Side-chain swaps in an antibody Fv against an Enterococcus PepSY domain-containing protein

The binder covers a patch of the target made up of the end of a helix, the loop that follows it, and neighboring strands with an adjoining turn. The target is a PepSY domain-containing protein from Enterococcus, and the binder is an antibody Fv. All structures here are models, and every effect on binding comes from calculation rather than experiment.

Target sequence: MKRILIGLALLIIFGHTTVGHTASFMNSKKISISVEEAVSIFQTEYPNTDITSLELDRSFGKYYYEIEGVDDSIEYKLTIDAKNKKVKNKEQELLDVEDQGSEQKKIDFSTIISTKQASKIAINHIGKGKTTDWKLDKNLSTTYWEVTVKKIGKTSKVSIDAISGKVLAVEEDD

Starting design: VH: QVQLQQPGAELVKPGASVKLSCKASGYTLTSYYMHWVKQRPGHGLEWIGEINPKNGKTNYNEKIQKKATLTADKSSSTAFMQLSSLTSEDSAVYYCARGGPSSAFGVWGAGTTVTVSS VL: DILLTQSPAILSVSPGERVSFSCRASQSVNQFLHWYQQRTNGSPRLLIKYAMILESGIPSRFSGSGSGTDFTLSINSVESEDIANYYCQQTLVLPLTFGSGTKLEIK

Modelled complex:
């Protein structure tokens, strides 16, 4: 696992108390449903499936959950409006033979930290900014949040162990 | 052992209604969609519709005049199809089949033969 | 609606011969095409799912191929127990549809 650290102790800490509500403030107007609710909607639509990824991101001013899950043969993708719960899109695709190991990529939602916790950890690590996108995924045995933090002229992606909250990596664009 | 149990036959008069049952055993009813399929003598298989027993949501074949109403009862592990305003064209074998929303139908009932006669 | 056209309507072959069943879709169904066997007075039985995956418990003499619009079910050495009607089905697009069927006869 590649780690890219931005020195937290140096410059970023002094703004953390005011930033703790940035994702919650902006996202509460555009995001009404929780990860748990979105997962429930997916599992109701696709019974007997294992969820392998969840993404909460923005398209044309609206937030959407994009959830992927698998059964023995099919990968399903469901797009859910994060404000009103309406299903925007459904996609399905036959799994390749290599993707039949769904148990290795299955996410256990009972063990993971929330998007609010992941956002707080990401902003504390970067020092300031606004969280805009969240991706939950599993690589080998590690379930992680990838949180996008935007600040003037810079976008950072902070990878966070979804169980422990430990920062695993930071990737920056200038 | 996964099974879908259907009564063997129903004899009904034109204009009447009938409620066909499909009792699931060996699995949890709400873990799969239930589908219904019609087969008239001398004809192939025709999909009638599906129900998600977890929330009762249905999809019907709109090319067939909606004669069917699909329901599910979790407590009895039974799916139902009510057919109304029966005519001789409704004389057929009606199957229930278990599957997912895009999956093949891996488990079928034995079918109920509905005969509509005066 | 996706029309599935099966041809021919009747296949007559001798035991031990190879036979192929054709299913053509009016538009692409990707690989969401399945094959069923129905013996006289029986329920349909799933043989092949997702164009080419053999269902558990089905003899290996059955195979499937194709993608998109053209699909084939094959029996590489026909046995007397294979006398049945064979149907294709698509599950990609609602309404779900079946082909018209092909009857296999053995001489």
């Amino acid at each position: 696992m590649k780690r890219i650290l931005i020195g937290l102790a140096l410059l970023i800490i002094f703004g953390h108390t005011t930033v703790g509500h940035t994702a919650s403030f902006m996202n509460s107007k555009k995001i009404s449903i929780s990860v748990e609710e979105a997962v429930s909607i997916f599992q109701t639509e696709y019974p007997n499936t294992d969820i392998t990824s969840l993404e909460l991101d923005r398209s044309f001013g609206k937030y959407y959950y994009e959830i992927e899950g698998v059964d023995d043969s099919i990968e399903y993708k469901l797009t859910i409006d994060a404000k009103n719960k309406k299903v925007k899109n459904k996609e399905q695709e036959l799994l390749d033979v290599e993707d039949q190991g769904s148990e290795q990529k299955k996410i256990d939602f009972s063990t993971i930290i929330s998007t609010k916790q992941a956002s707080k950890i990401a902003i504390n690590h970067i020092g300031k900014g606004k969280t805009t996108d969240w991706k939950l995924d599993k690589n080998l045995s590690t379930t992680y949040w990838e949180v996008t933090v935007k600040k003037i002229g810079k976008t950072s992606k902070v990878s966070i162990d979804a169980i422990s909250g430990k920062v695993l990596a930071v990737e920056e664009d200038d | 052992q996964v099974q879908l149990q259907q009564p063997g036959a129903e004899l009904v008069k034109p204009g009447a209604s009938v409620k066909l049952s499909c009792k699931a055993s060996g699995y949890t009813l709400t873990s799969y969609y239930m589908h219904w399929v019609k087969q008239r003598p001398g004809h192939g298989l025709e999909w009638i519709g599906e129900i998600n027993p977890k929330n009762g949501k249905t999809n019907y074949n709109e090319k067939i005049q909606k004669k069917a109403t699909l329901t599910a009862d979790k407590s009895s592990s039974t799916a139902f199809m009510q057919l109304s305003s029966l005519t001789s064209e409704d004389s057929a074998v009606y199957y229930c089949a278990r599957g997912g929303p895009s999956s093949a139908f891996g488990v079928w009932g034995a079918g109920t033969t509905v005969t509509v006669s005066s | 609606d996706i029309l599935l056209t099966q041809s021919p309507a009747i296949l007559s072959v001798s035991p031990g011969e190879r036979v192929s069943f054709s299913c053509r879709a009016s538009q692409s169904v990707n690989q969401f095409l399945h094959w069923y066997q129905q013996r006289t007075n029986g329920s349909p039985r799933l043989l092949i799912k997702y164009a080419m995956i053999l269902e558990s418990g089905i003899p290996s003499r059955f195979s499937g191929s194709g993608s998109g619009t053209d699909f084939t079910l094959s029996i590489n050495s026909v046995e007397s127990e294979d006398i049945a009607n064979y149907y294709c089905q698509q599950t990609l697009v609602l309404p779900l549809t079946f082909g018209s069927g092909t009857k296999l006869e053995i001489k």

Binder residues carry the prefix H: for the heavy chain or L: for the light chain, and unprefixed residues belong to the target. Numbering is sequential along each chain. Each mutant is made from, and compared with, the working design, which is the best one up to that point.

Following L:Leu92Asn, in CDR-L3, the target is predicted to be bound about as well as by the starting design. The leucine rests against Gln92 and hydrogen-bonds to it through the backbone. Asparagine keeps the backbone bond and replaces the packing with a side-chain hydrogen bond. The exchange appears to be an even one, and the leucine stays.

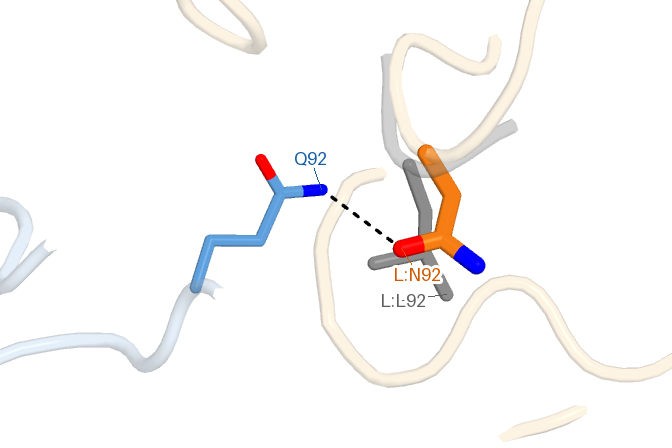
L:Leu92Asn beside Gln92, with the old side chain in gray, the new one in orange and the target in blue. Dashes in these pictures mark polar contacts in a single prediction; the text follows the consensus of the predictions, so the two can differ.

What H:Asn52Ser produces, in CDR-H2, is much weaker predicted binding. The asparagine donates a hydrogen bond to the backbone of Thr44, at the end of the helix, whereas serine only grazes that residue. Although also polar, serine is probably too short to make the bond. The swap is dropped.

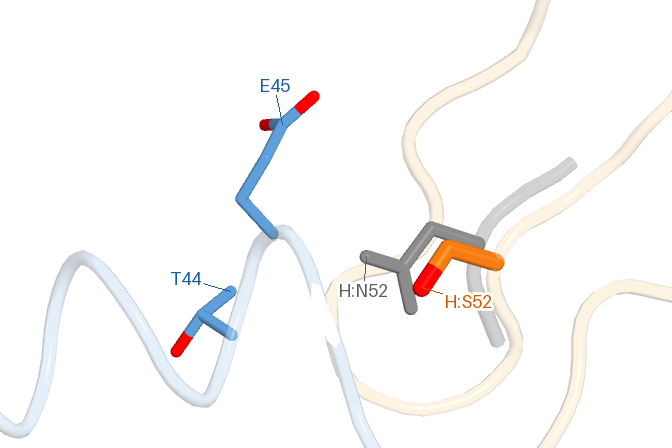
H:Asn52Ser with Thr44 and Glu45 of the target.

With H:Tyr32Trp, in CDR-H1, the modelled binder holds the target much as before. The tyrosine's hydrogen bond to Asn48 is lost, and tryptophan lies only lightly against Pro47 and Asn48. Elsewhere, the backbone of H:Pro101 gains a hydrogen bond to Tyr76, which may offset the loss. The working design keeps its tyrosine.

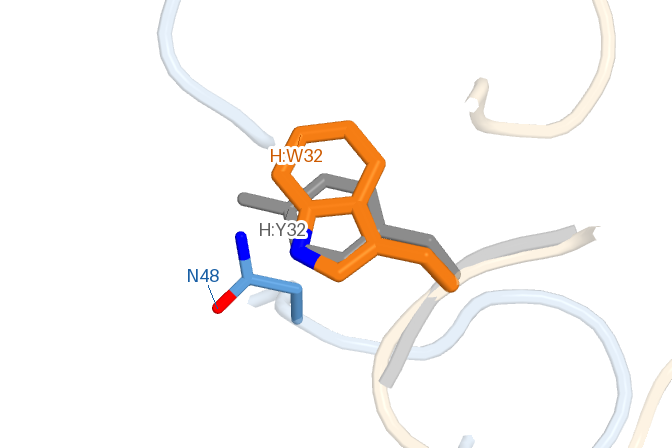
H:Tyr32Trp near Asn48 of the target.

The computed result for H:Asn52Gln is far weaker binding. Glutamine offers the same amide as asparagine on a chain one carbon longer, yet the mutant cannot be placed on the target with confidence. With the shorter serine also faring badly, the bond to the Thr44 backbone seems to demand a particular reach. The asparagine is retained.

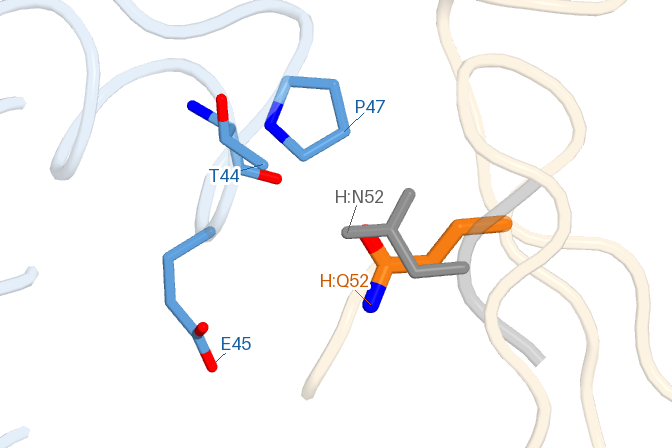
H:Asn52Gln with Thr44, Glu45 and Pro47 of the target.

H:Ser102Lys, in CDR-H3, greatly weakens predicted binding. The small serine sits against Gln92, on one of the target's strands. The lysine mutant has no reliable docked structure, so its contacts are unknown. A long, charged side chain may be hard to accommodate here, and the swap is not kept.

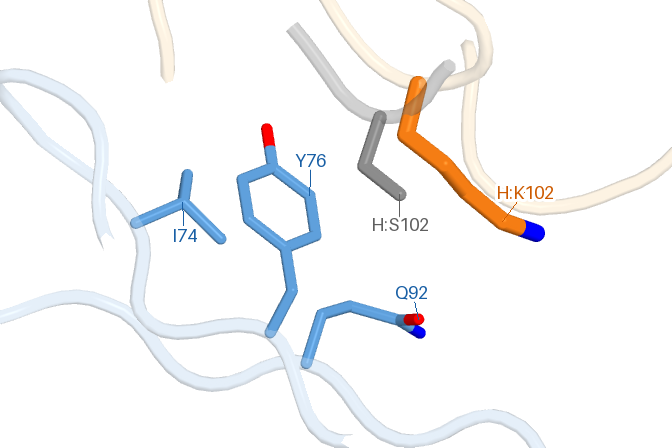
H:Ser102Lys with Ile74, Tyr76 and Gln92 of the target.

L:Tyr50Gln, in CDR-L2, is expected to weaken the complex severely. The tyrosine lies across Ser73, Ile74 and Leu94, a largely nonpolar surface suited to a broad ring. With glutamine, the binding orientation becomes uncertain. A flexible, polar side chain is probably a poor cover for this surface, and the tyrosine stays.

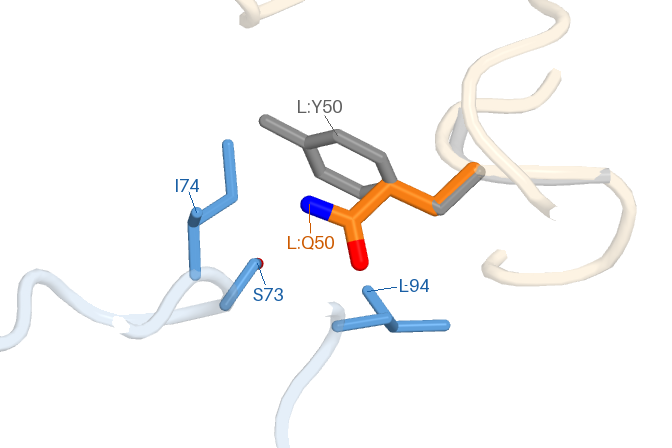
L:Tyr50Gln, laid onto the earlier design's pose, with Ser73, Ile74 and Leu94.

Following H:Ser103Met, in CDR-H3, the target is predicted to be bound better than by the working design. Serine only brushes Ile74, while the longer methionine makes light contact with Asp71, Ile74 and Tyr76. The backbone of H:Pro101 gains a hydrogen bond to Tyr76, and that of L:Leu92 loses its bond to Gln92. Methionine may fill some spare room or shift the loop favorably, but these modest changes do not clearly explain the gain. This mutant becomes the working design.

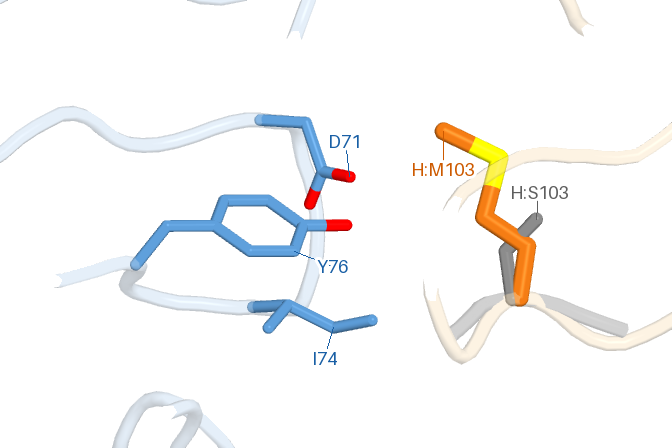
H:Ser103Met with Asp71, Ile74 and Tyr76 of the target.

H:Ser102His produces much weaker binding in the calculation. In the working design, the serine now has only glancing contact with Ile74 and Gln92. Histidine both presses against Gln92 and hydrogen-bonds to it, but H:Lys54 loses its packing with Thr44 and L:Phe32 loses its packing with Glu93. The larger side chain may disturb the seating of the whole binder, so that a better local contact costs more than it returns. The serine is retained.

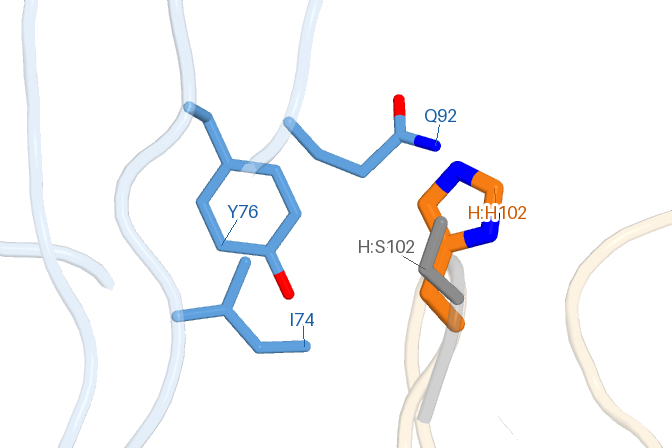
H:Ser102His with Ile74, Tyr76 and Gln92 of the target.

With L:Phe32Tyr, in CDR-L1, the binder is predicted to engage the target far less readily. The phenylalanine ring nestles against Ile74, Gln92 and Glu93. Tyrosine adds only a hydroxyl, yet no dependable model of the complex results. The ring may fit too closely to allow another atom, particularly a polar one that needs a hydrogen-bond partner. The swap is dropped.

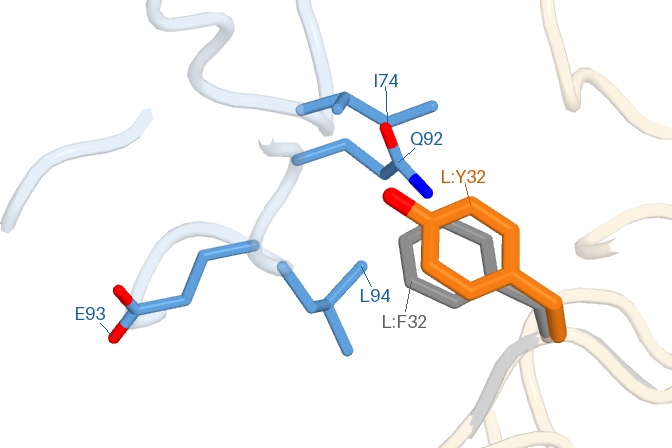
L:Phe32Tyr, laid onto the earlier design's pose, with Ile74, Gln92, Glu93 and Leu94.

For H:Tyr32Thr, the computed binding is much weaker. The tyrosine reaches Asn48 with a hydrogen bond, while the threonine mutant has no well-defined placement. Tryptophan also gives up that bond and is tolerated, so its loss is unlikely to be the whole explanation. What threonine probably lacks is aromatic bulk, which may support the neighboring binder loops. The tyrosine stays.

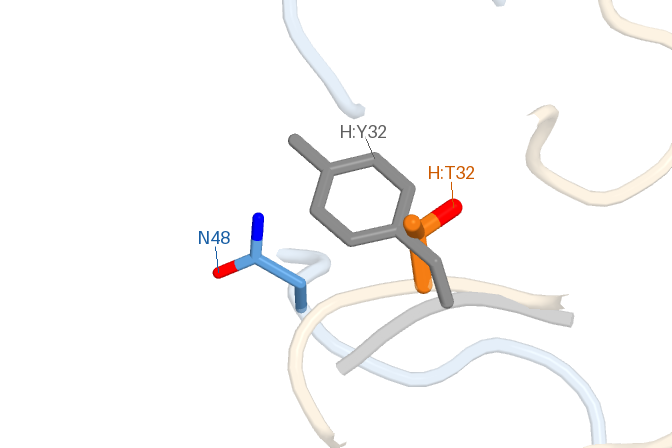
H:Tyr32Thr near Asn48 of the target.

H:Ser102Leu sharply weakens modelled binding. The serine's faint contacts with Ile74 and Gln92 give way to a complex whose arrangement is in doubt. Charged lysine, aromatic histidine and nonpolar leucine all fare badly here, which points to size as the shared problem, although serine could also help to shape the loop. The working design is unchanged.

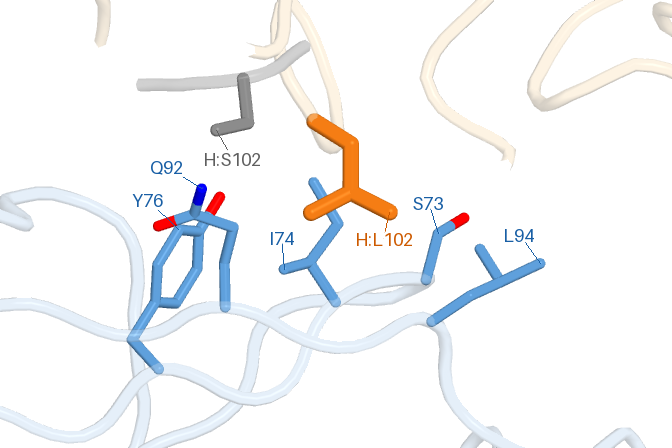
H:Ser102Leu, laid onto the earlier design's pose, with Ser73, Ile74, Tyr76, Gln92 and Leu94.

H:Gly100Asn, in CDR-H3, is expected to strengthen the complex. Glycine has no side chain and makes no consistent contact with the target. Asparagine rests on Pro47 and hydrogen-bonds to its backbone. The gain likely comes from supplying a donor to an available carbonyl in the target's loop, with no other contact given up. The swap joins H:Ser103Met in the working design.

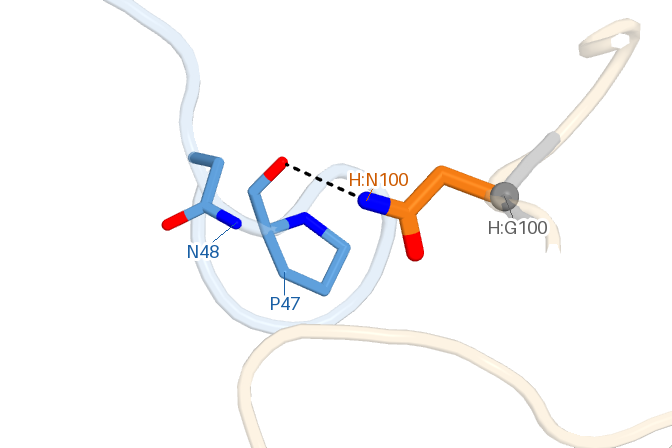
H:Gly100Asn with Pro47 and Asn48 of the target.

Following H:Lys54Ile, in CDR-H2, the target is predicted to be held more tightly than by the working design. Lysine packs against Thr44, and isoleucine keeps that contact while adding Pro47. The threonine methyl group and the proline ring offer a small nonpolar surface, which plausibly suits a branched hydrocarbon better than a flexible, charged chain. This swap is also carried forward.

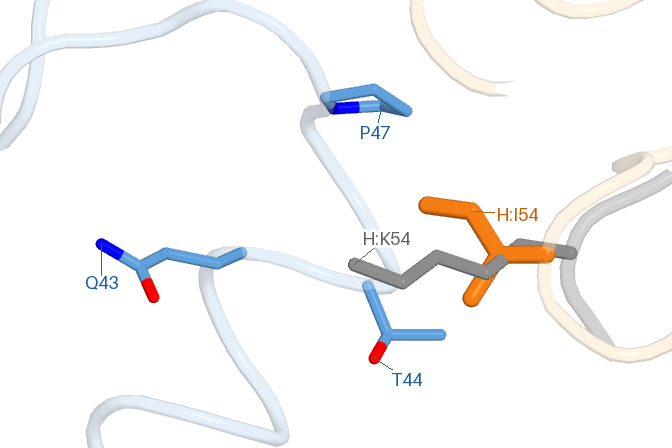
H:Lys54Ile with Gln43, Thr44 and Pro47 of the target.

H:Ser31Val, in CDR-H1, produces essentially unaltered predicted binding. Serine skims Pro47 and Asn48, and valine sits more firmly against Asn48. A nonpolar group may have little to gain beside this polar residue, and the serine remains.

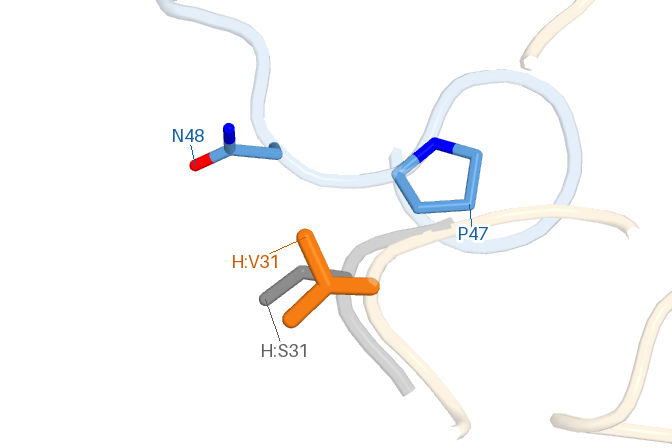
H:Ser31Val with Pro47 and Asn48 of the target.

With H:Asn52Tyr, the binder is computed to bind the target far less readily. The asparagine bonded to the Thr44 backbone is replaced by a large ring, and the mutant settles into no trustworthy position. As with serine and glutamine, the likely cause is a side chain that cannot put a donor in the same place. The asparagine is kept.

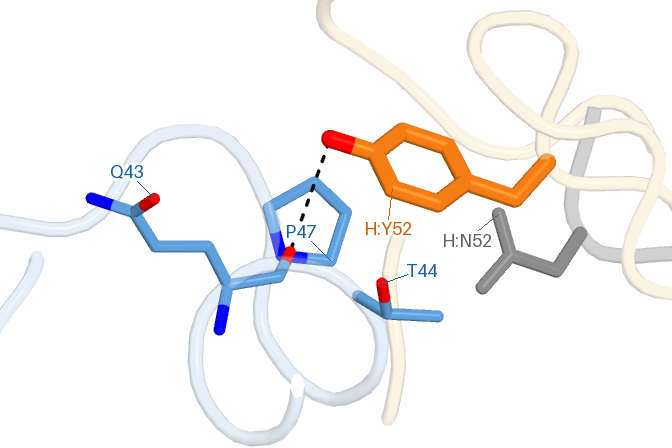
H:Asn52Tyr with Gln43, Thr44 and Pro47 of the target.

The best design overall carries H:Ser103Met, H:Gly100Asn and H:Lys54Ile, with the light chain unchanged. Its predicted binding is far better than that of the starting design, and its interface is modelled with confidence.

Final design: VH: QVQLQQPGAELVKPGASVKLSCKASGYTLTSYYMHWVKQRPGHGLEWIGEINPINGKTNYNEKIQKKATLTADKSSSTAFMQLSSLTSEDSAVYYCARGNPSMAFGVWGAGTTVTVSS VL: DILLTQSPAILSVSPGERVSFSCRASQSVNQFLHWYQQRTNGSPRLLIKYAMILESGIPSRFSGSGSGTDFTLSINSVESEDIANYYCQQTLVLPLTFGSGTKLEIK

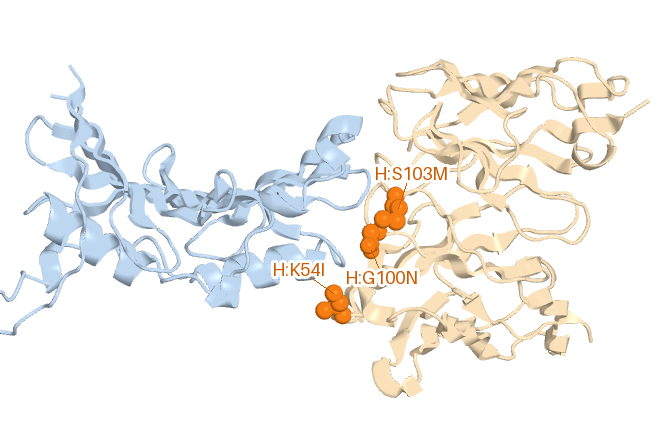
The whole final complex, with the target in pale blue, the binder in pale orange and the side chains that differ from the start as orange spheres.

Along the target's helix end and loop, from Thr44 to Pro47, the predictions favor hydrogen bonds to the backbone with close packing around them. H:Asn52 bonds to the backbone of Thr44, H:Tyr33 to that of Glu45 and H:Asn100 to that of Pro47. Nonpolar isoleucine at H:54 covers Thr44 and Pro47, H:Asn55 lies against Thr44, and H:Pro101 rests on Tyr46 while its backbone bonds to Tyr76. On the strands, the predictions favor the aromatic rings of L:Phe32 and L:Tyr50 around Ile74, flanked by L:Gln31 on Leu94 and L:Leu92 on Gln92. They also prefer a small residue at H:102, methionine over serine at H:103, and an aromatic residue at H:32. Asparagine at L:92 and valine at H:31 are tolerated without benefit.

The changes to avoid, on these predictions, are a shorter or longer side chain at H:52, added bulk at H:102, loss of the ring at H:32 or L:50, and a hydroxyl on the ring at L:32. Swaps are best directed to positions where a side chain can reach more of the target while leaving these close fits intact.